# Side-chain substitutions in a minibinder against a lipocalin-like protein

The target is a lipocalin-like protein from an unclassified Acidovorax.

Target sequence: MNRIAYSRWLLAVLCIAPCAQAATPDPALLGCWRATAIVLHTVDGQKLEDRSGRCTLQFKEEQLDSTCRTSHGLATTTYRYQVVRPQVYATTLAGSTVRAEMTTTTREYAYRIEGDQLHTATVAPAAAPAASAATPRTETDATKVPCP

Starting minibinder: DRLRRLRTLVEFPPEEYAQIQAAVDSALDVTYTVNPDDDTVTLRIRGRTETLTAAQLRERIRRAPGLEALALGFVAMQLSGISARELLERLERE

Predicted structure:
């Protein structure tokens, strides 16, 4: 009795809870994108632009990989990501081949997909508009490409 | 002013360093090879080649114009295995 009741109860709860928590990521994001333009805005208002096509993004279900060709070789940064509201995903750094301080900071990116074109931009926190003007921002234009 | 470019690097989240490096490498046509036998790096920036130790890299960064300071900074971090903040702190104390 108890073992059968526990199994059916756990299965029913898992189906309800995982289905609600395991919402499919935006299918339009899934796959690989070559960055055709990256614009980095410094805190002091300067820009650094890259149009070389050296960086590629890969969106999986819960993992985002950013891979760039550099003079040192391929540099890969891995994030856990989740679409947190319409046209916004949040990322947390999960790993990097570039030596860097690991952080638990979550960053949000607004995104827009039009056919094979993706645009993303850093979202300024709504609670601190003055602080967002003091933070660096990144914008990316990318084109859908086959995954390796 | 001479370290301004490196301070800009430290202000970015570290996860964006690969994108910054790619942009700088593209703009300056950077390549380099680490020479492990004598702890030097041979680097080429805009067609000029030089071989430097970690200490020579740090001195070179202080004189570097524009984006070249970032390019040398990434190489110095790789050669010495240190963070951008650690590199900047060393350069500011010297």
């Amino acid at each position: 009795m108890n073992r059968i009741a526990y199994s059916r109860w756990l299965l029913a709860v898992l189906c309800i809870a995982p289905c609600a928590q395991a919402a499919t990521p935006d299918p339009a994001l899934l796959g690989c994108w070559r960055a055709t333009a990256i614009v980095l805005h410094t805190v002091d208002g300067q820009k650094l632009e890259d149009r070389s096509g050296r960086c590629t993004l890969q969106f999986k279900e819960e993992q985002l990989d950013s891979t760039c060709r550099t003079s040192h070789g391929l540099a890969t940064t891995t994030y856990r990501y989740q679409v947190v509201r319409p046209q916004v995903y949040a990322t947390t750094l999960a790993g990097s081949t570039v030596r860097a301080e690991m952080t638990t900071t979550t960053r949000e990116y607004a995104y827009r997909i039009e056919g094979d074109q993706l645009h993303t931009a850093t979202v300024a926190p709504a609670a601190a508009p003055a602080a967002s003007a003091a933070t660096p921002r990144t914008e990316t234009d990318a084109t859908k490409v086959p995954c390796p | 002013d001479r370290l301004r470019r490196l301070r800009t690097l430290v202000e970015f989240p570290p996860e964006e360093y690969a994108q910054i490096q790619a942009a700088v490498d593209s703009a300056l046509d950077v390549t380099y090879t680490v020479n492990p036998d004598d702890d030097t790096v041979t680097l080429r920036i805009r067609g000029r080649t030089e071989t430097l130790t970690a200490a020579q890299l740090r001195e070179r960064i202080r004189r570097a114009p524009g984006l070249e300071a970032l390019a040398l900074g990434f190489v110095a971090m790789q050669l010495s295995g240190i963070s951008a903040r650690e590199l900047l702190e060393r350069l500011e104390r010297e």

All structures and binding effects described here, however plausible, are computed predictions rather than measurements.

## The second helix and its neighbours

In the first trial, Asp25Asn is computed to compromise binding severely. Asp25, on the binder's second helix, rests against target Ser71 and hydrogen-bonds to both its side chain and its backbone. With asparagine, the binder has no reliable placement on the target. Because the two residues are almost the same size, the likely cause is loss of the carboxylate, a stronger hydrogen-bond acceptor than an amide. The starting design remains the running best.

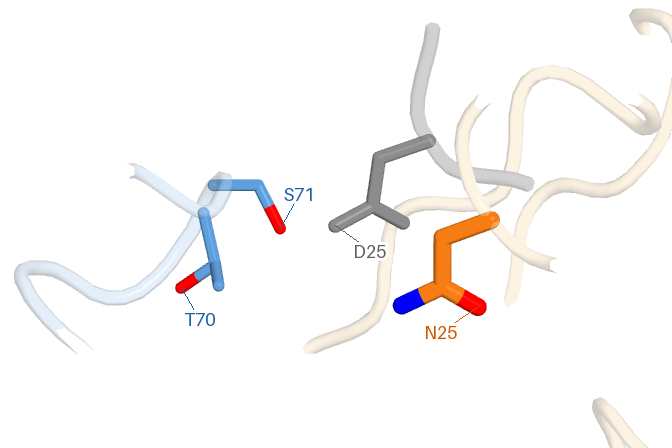
Asp25Asn beside target Thr70 and Ser71, with the old side chain in gray, the new one in orange and target residues in blue. Dashes in these pictures mark polar contacts in a single prediction; the text goes by what most predictions agree on, which may be fewer bonds.

Relative to the running best, Phe12Glu/Glu16Pro is predicted to bind far worse. Phe12, in the loop before the binder's second helix, lies against target Leu40, Thr42 and Pro136, while binder Glu16 hydrogen-bonds to target Tyr109 and Thr138. No dependable complex emerges for the variant. Glutamate brings charge to a largely nonpolar patch, and proline removes the hydrogen-bonding side chain and may distort the helix. Either could be responsible, and neither is kept.

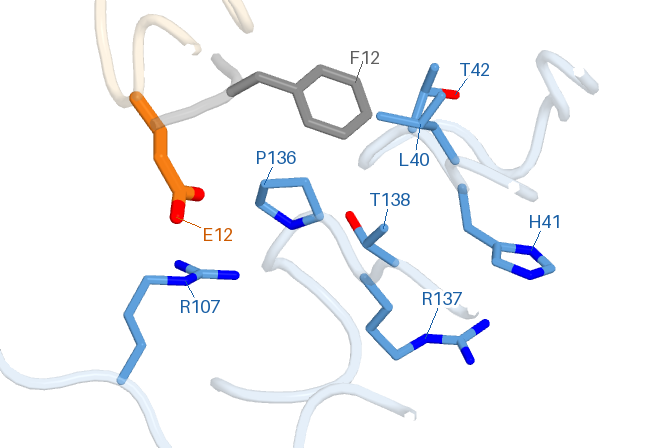
Phe12Glu, overlaid on the earlier design's pose, near target Leu40, Thr42 and Pro136.

In our computational screen, Tyr32Val is predicted to strengthen binding. Tyr32, on the binder's first strand, touches target Ser71 and His72 and hydrogen-bonds to the histidine. Valine only grazes Ser71, and elsewhere binder Gln19 loosens its contact with target Ile38. These losses do not explain the gain, although a compact, β-branched residue may suit the strand better. The Val32 design becomes the running best.

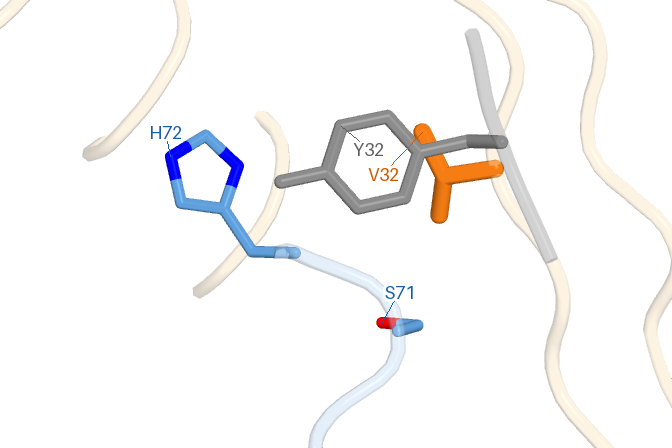
Tyr32Val next to target Ser71 and His72.

Against this new running best, Ala23Met seems to disfavor formation of the modelled complex. Ala23, on the binder's second helix, sits against target Leu48 and Asp50. Methionine also reaches target Leu40 and Glu49, and binder Gln21 gains a hydrogen bond to target His72. Wider contact need not mean better fit: a long side chain may keep the helix from seating closely. Alanine is retained.

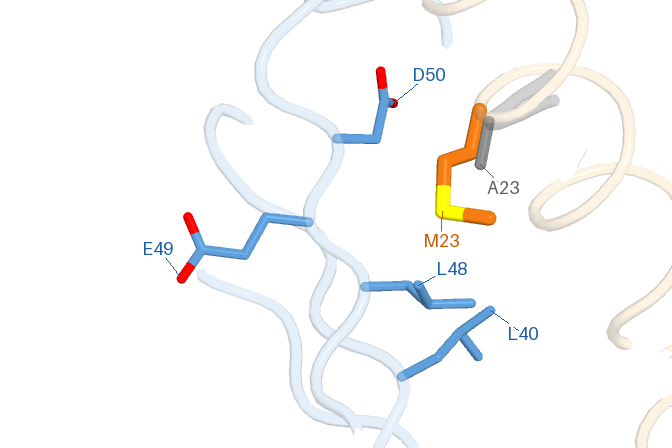
Ala23Met among target Leu40, Leu48, Glu49 and Asp50.

## The fourth and fifth helices and the contacts near target Ser71

Per the model, Arg85Glu probably leaves affinity about the same. Arg85, on the binder's fifth helix, only brushes target Glu101, and glutamate makes no lasting contact, while binder Gln19 picks up a hydrogen bond to target Ser66. Tolerance of a charge reversal near an acidic residue suggests that position 85 is peripheral. The substitution is not carried forward.

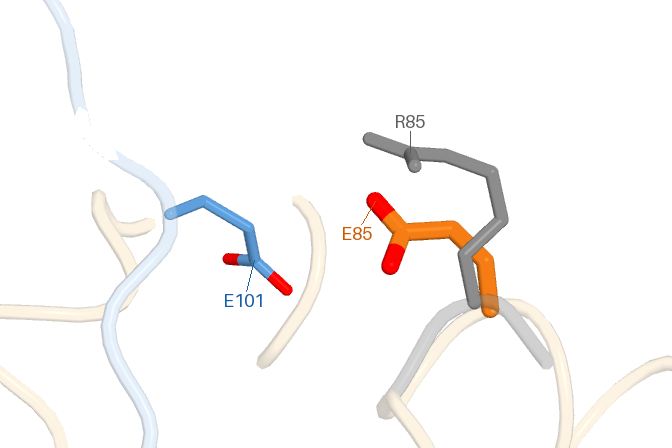
Arg85Glu near target Glu101.

With Asp25Ile/Gln78Leu installed, the design is expected to prove a far inferior binder. Isoleucine cannot reproduce the hydrogen bonds from binder Asp25 to target Ser71, and leucine replaces a glutamine on the binder's fourth helix that lies against target His72. The variant finds no credible binding position. The asparagine result casts suspicion on position 25, but this trial alone cannot separate the substitutions. Both are dropped.

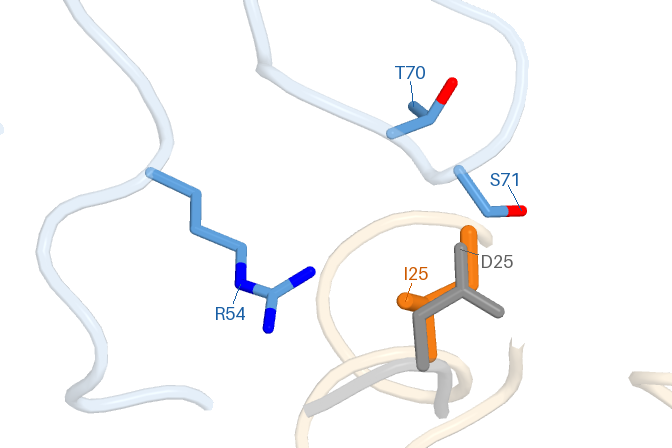
Asp25Ile beside target Arg54, Thr70 and Ser71.

By the calculation, Asp25Glu appears to compromise binding. Glutamate preserves the hydrogen bonds to the side chain and backbone of target Ser71 but no longer nestles against it, while binder Val24 gains contact with target Leu48. Taken together, the variants suggest that the carboxylate anchors the binder and that aspartate's shorter reach positions it best. Asp25 stays.

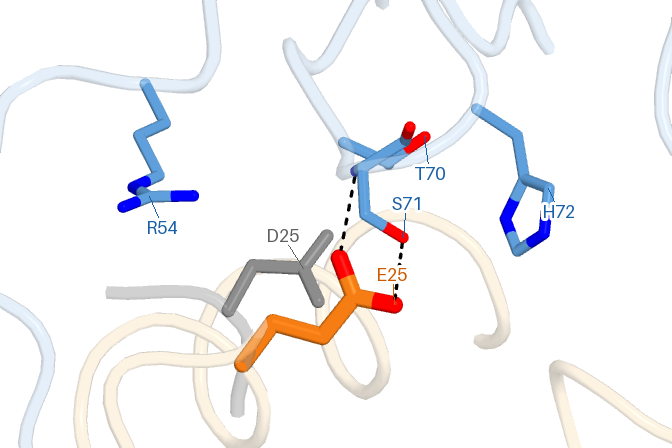
Asp25Glu with target Arg54, Thr70, Ser71 and His72.

Relative to the running best, Gln78Leu alone is predicted to bind about the same. Leucine rests on target His72 as glutamine does, and binder Gln21 and Val32 gain contact with that histidine, Gln21 through a hydrogen bond. Position 78 thus seems to accept a nonpolar side chain, which points to isoleucine as the main liability in Asp25Ile/Gln78Leu. The running best is unchanged.

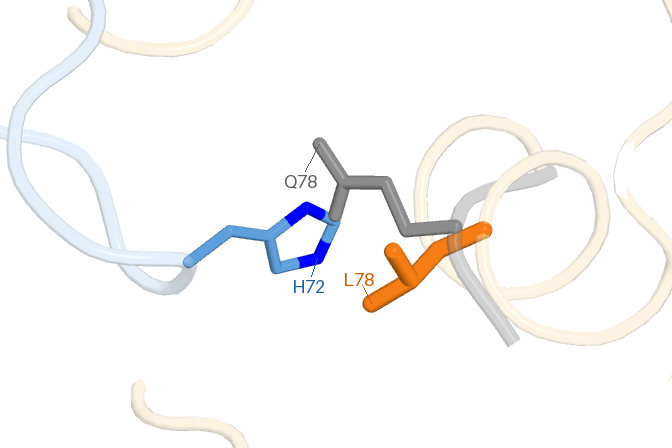
Gln78Leu against target His72.

In the screen, Ala23Val/Asp25Glu is predicted to weaken binding greatly. Valine adds target Ile38 and Leu40 to the Leu48 and Asp50 contacts of alanine, and glutamate keeps the interactions with target Ser71. Binder Ser26 gains a hydrogen bond to target Asp50, and binder Val32 and Val75 meet target His72. Yet the pair fares worse than Asp25Glu alone, suggesting a further cost from valine, which is bulkier than alanine and less comfortable in a helix. Neither is adopted.

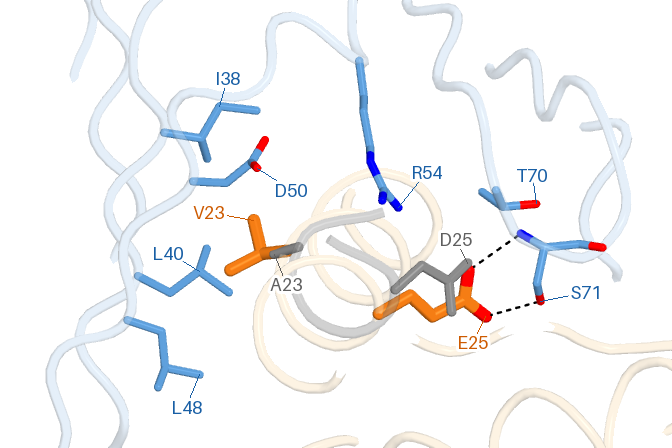
Ala23Val/Asp25Glu with target Ile38, Leu40, Leu48, Asp50 and Ser71.

Compared with the running best, Gln78His/Ser83Lys seems to leave the modelled association largely unaffected. Histidine maintains the contact with target His72, to which binder Gln21 now hydrogen-bonds. In the loop after the binder's fourth helix, Ser83 scarcely reaches target Glu101, whereas lysine lies against it. The charges are complementary, but no salt bridge appears, which may be why the pair brings no clear benefit. It is not retained.

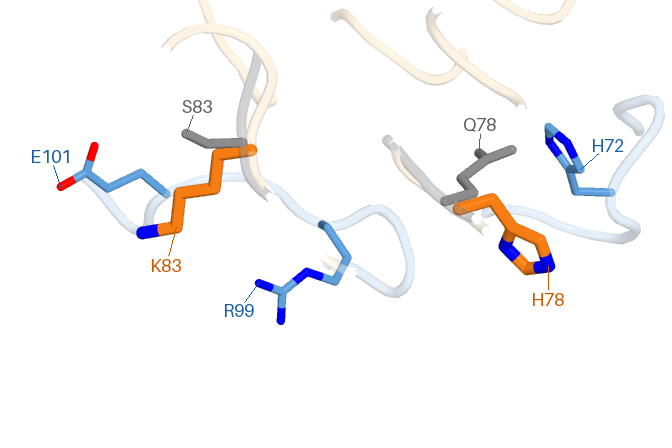
Gln78His/Ser83Lys near target His72, Arg99 and Glu101.

## The N-terminal side of the interface

Per the model, Glu11Ile probably does not alter affinity appreciably. Both side chains, on the binder's first helix, lean on target Val43. Binder Pro13 gains contact with target Pro136, while binder Glu16 loses its hydrogen bond to target Tyr109. Isoleucine looks the more natural partner for valine, but any advantage may be small or offset by these shifts. Glu11 remains.

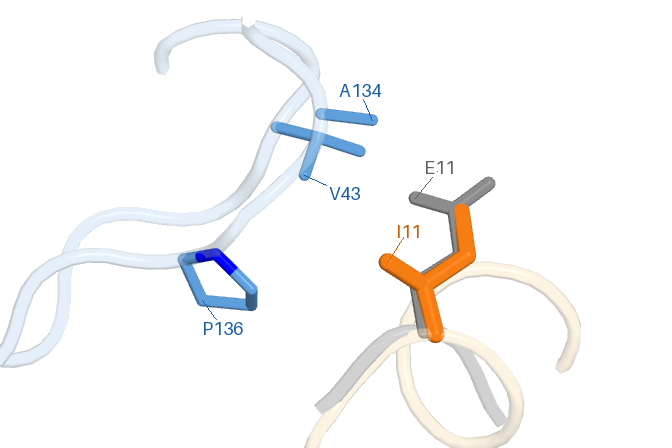
Glu11Ile near target Val43, Ala134 and Pro136.

With Glu15Gly/Gln19Gly installed, the design is expected to be an inferior binder. On the binder's second helix, Glu15 lies against target Tyr79 and Leu93, and Gln19 lightly touches target Ile38, Cys55, Ser66, Cys68 and Thr138. Gly15 offers only a backbone hydrogen bond to Tyr79, and Gly19 just skims the cysteines, though binder Ala18 gains contact with target Ala75. Lost packing and a more flexible helix are both plausible causes, with neither substitution isolated. Both are discarded.

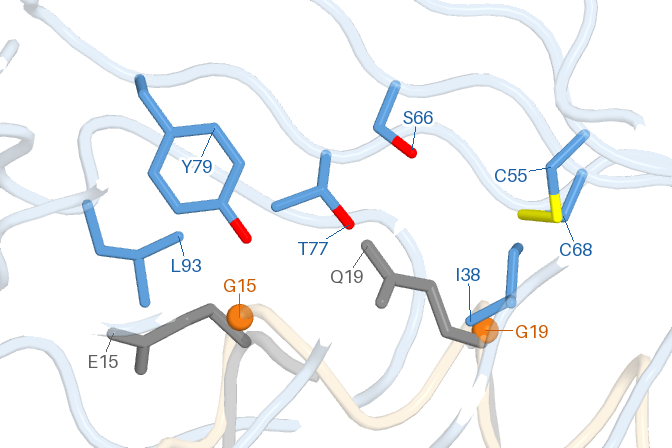
Glu15Gly/Gln19Gly facing target Ile38, Cys55, Ser66, Cys68, Tyr79 and Leu93.

By the calculation, Phe12His/Ser83Thr appears to boost binding. Of phenylalanine's target partners Leu40, Thr42 and Pro136, histidine keeps only Thr42. Threonine trades serine's faint contact with target Glu101 for packing against target Ala100. Binder Thr8 now touches and hydrogen-bonds to target Asp44, and binder Pro13 meets target Pro136, although binder Ile20 leaves target Leu40. The smaller, more polar ring may let the first helix settle differently, and threonine's methyl group may suit the alanine, but credit cannot be assigned to either. Both join Val32 in the running best.

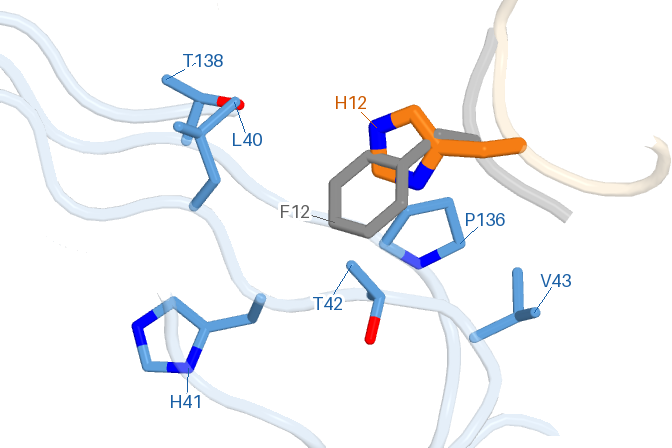
Phe12His beside target Leu40, Thr42, Val43 and Pro136.

## Around target Asp50 and His72

Relative to this running best, Ala23Met/Gln78His is predicted to bind far worse. Where alanine touches only target Asp50, methionine also contacts target Ile38, Leu40, Leu48 and Glu49. His78 stays against target His72 but lacks the hydrogen bond that Gln78 makes in this design. Binder His12 and Ile20 gain contact with target Leu40, while binder Glu16 and Gln19 lose theirs with target Leu40 and Ile38, respectively, and binder Thr8 loses its hydrogen bond to target Asp44. This rearrangement is consistent with crowding at position 23, though histidine may add to the cost. The pair is set aside.

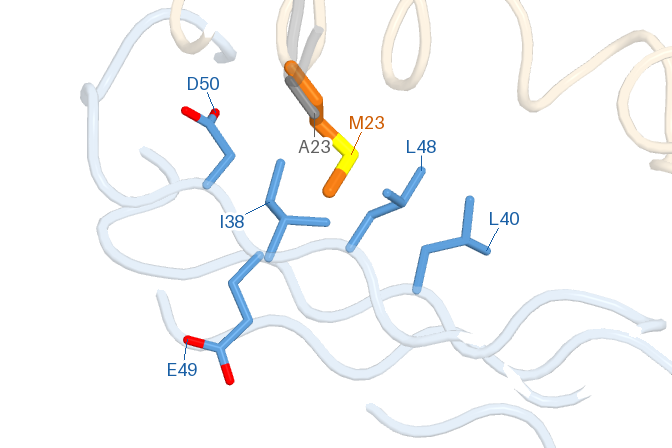
Ala23Met with target Ile38, Leu40, Leu48, Glu49 and Asp50.

In the screen, Val75Ala is predicted to weaken binding. Val75, on the binder's fourth helix, supports target His72, which alanine hardly reaches. Binder Ile20 gains contact with target Leu40 and Leu48 and binder Gln21 hydrogen-bonds to His72, while binder Ala18 parts from target Ala75. The gains apparently fail to make up for the lost nonpolar bulk beside the histidine, and valine is kept.

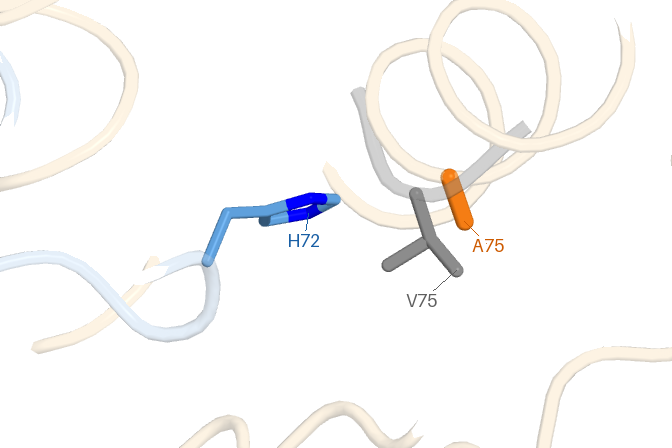
Val75Ala beside target His72.

## What the target asks of a binder

The best design overall carries Phe12His/Tyr32Val/Ser83Thr and is predicted to bind far better than the starting design.

Final minibinder: DRLRRLRTLVEHPPEEYAQIQAAVDSALDVTVTVNPDDDTVTLRIRGRTETLTAAQLRERIRRAPGLEALALGFVAMQLSGITARELLERLERE

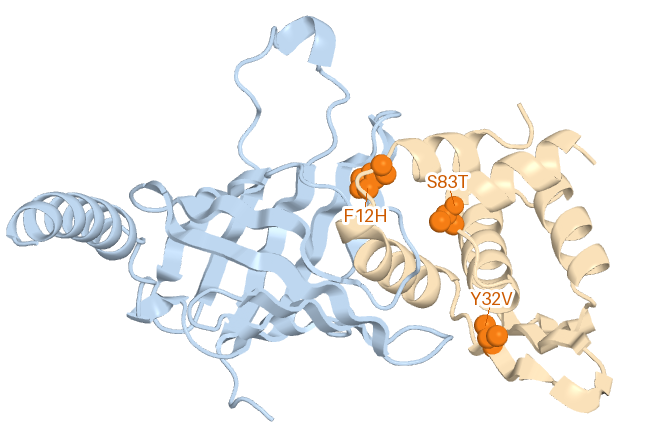
The final complex, with the target in pale blue, the binder in pale orange and side chains that differ from the start as orange spheres.

The predictions favor an interface built on the binder's second helix. The clearest requirement is aspartate at position 25, hydrogen-bonded to target Ser71. Position 23, facing target Asp50, does best as alanine. In the final model, binder Glu15 and Glu16 form salt bridges with target Arg107, and binder Gln19 hydrogen-bonds to target Ser66, although none of these residues is tested singly. Binder Arg5 and Thr8 engage target Asp44.

Around target His72, the predictions favor valine over tyrosine at binder position 32 and over alanine at 75. Glutamine serves at 78, where leucine is also tolerated. His12 against target Thr42 and Thr83 against target Ala100 are supported as a pair, while binder positions 11 and 85 seem permissive.

The computed outcomes argue against neutralizing or lengthening binder Asp25, enlarging Ala23, shrinking Val75, or introducing Glu12 with Pro16 or glycines at both 15 and 19. This target appears to reward close fit more than added contact.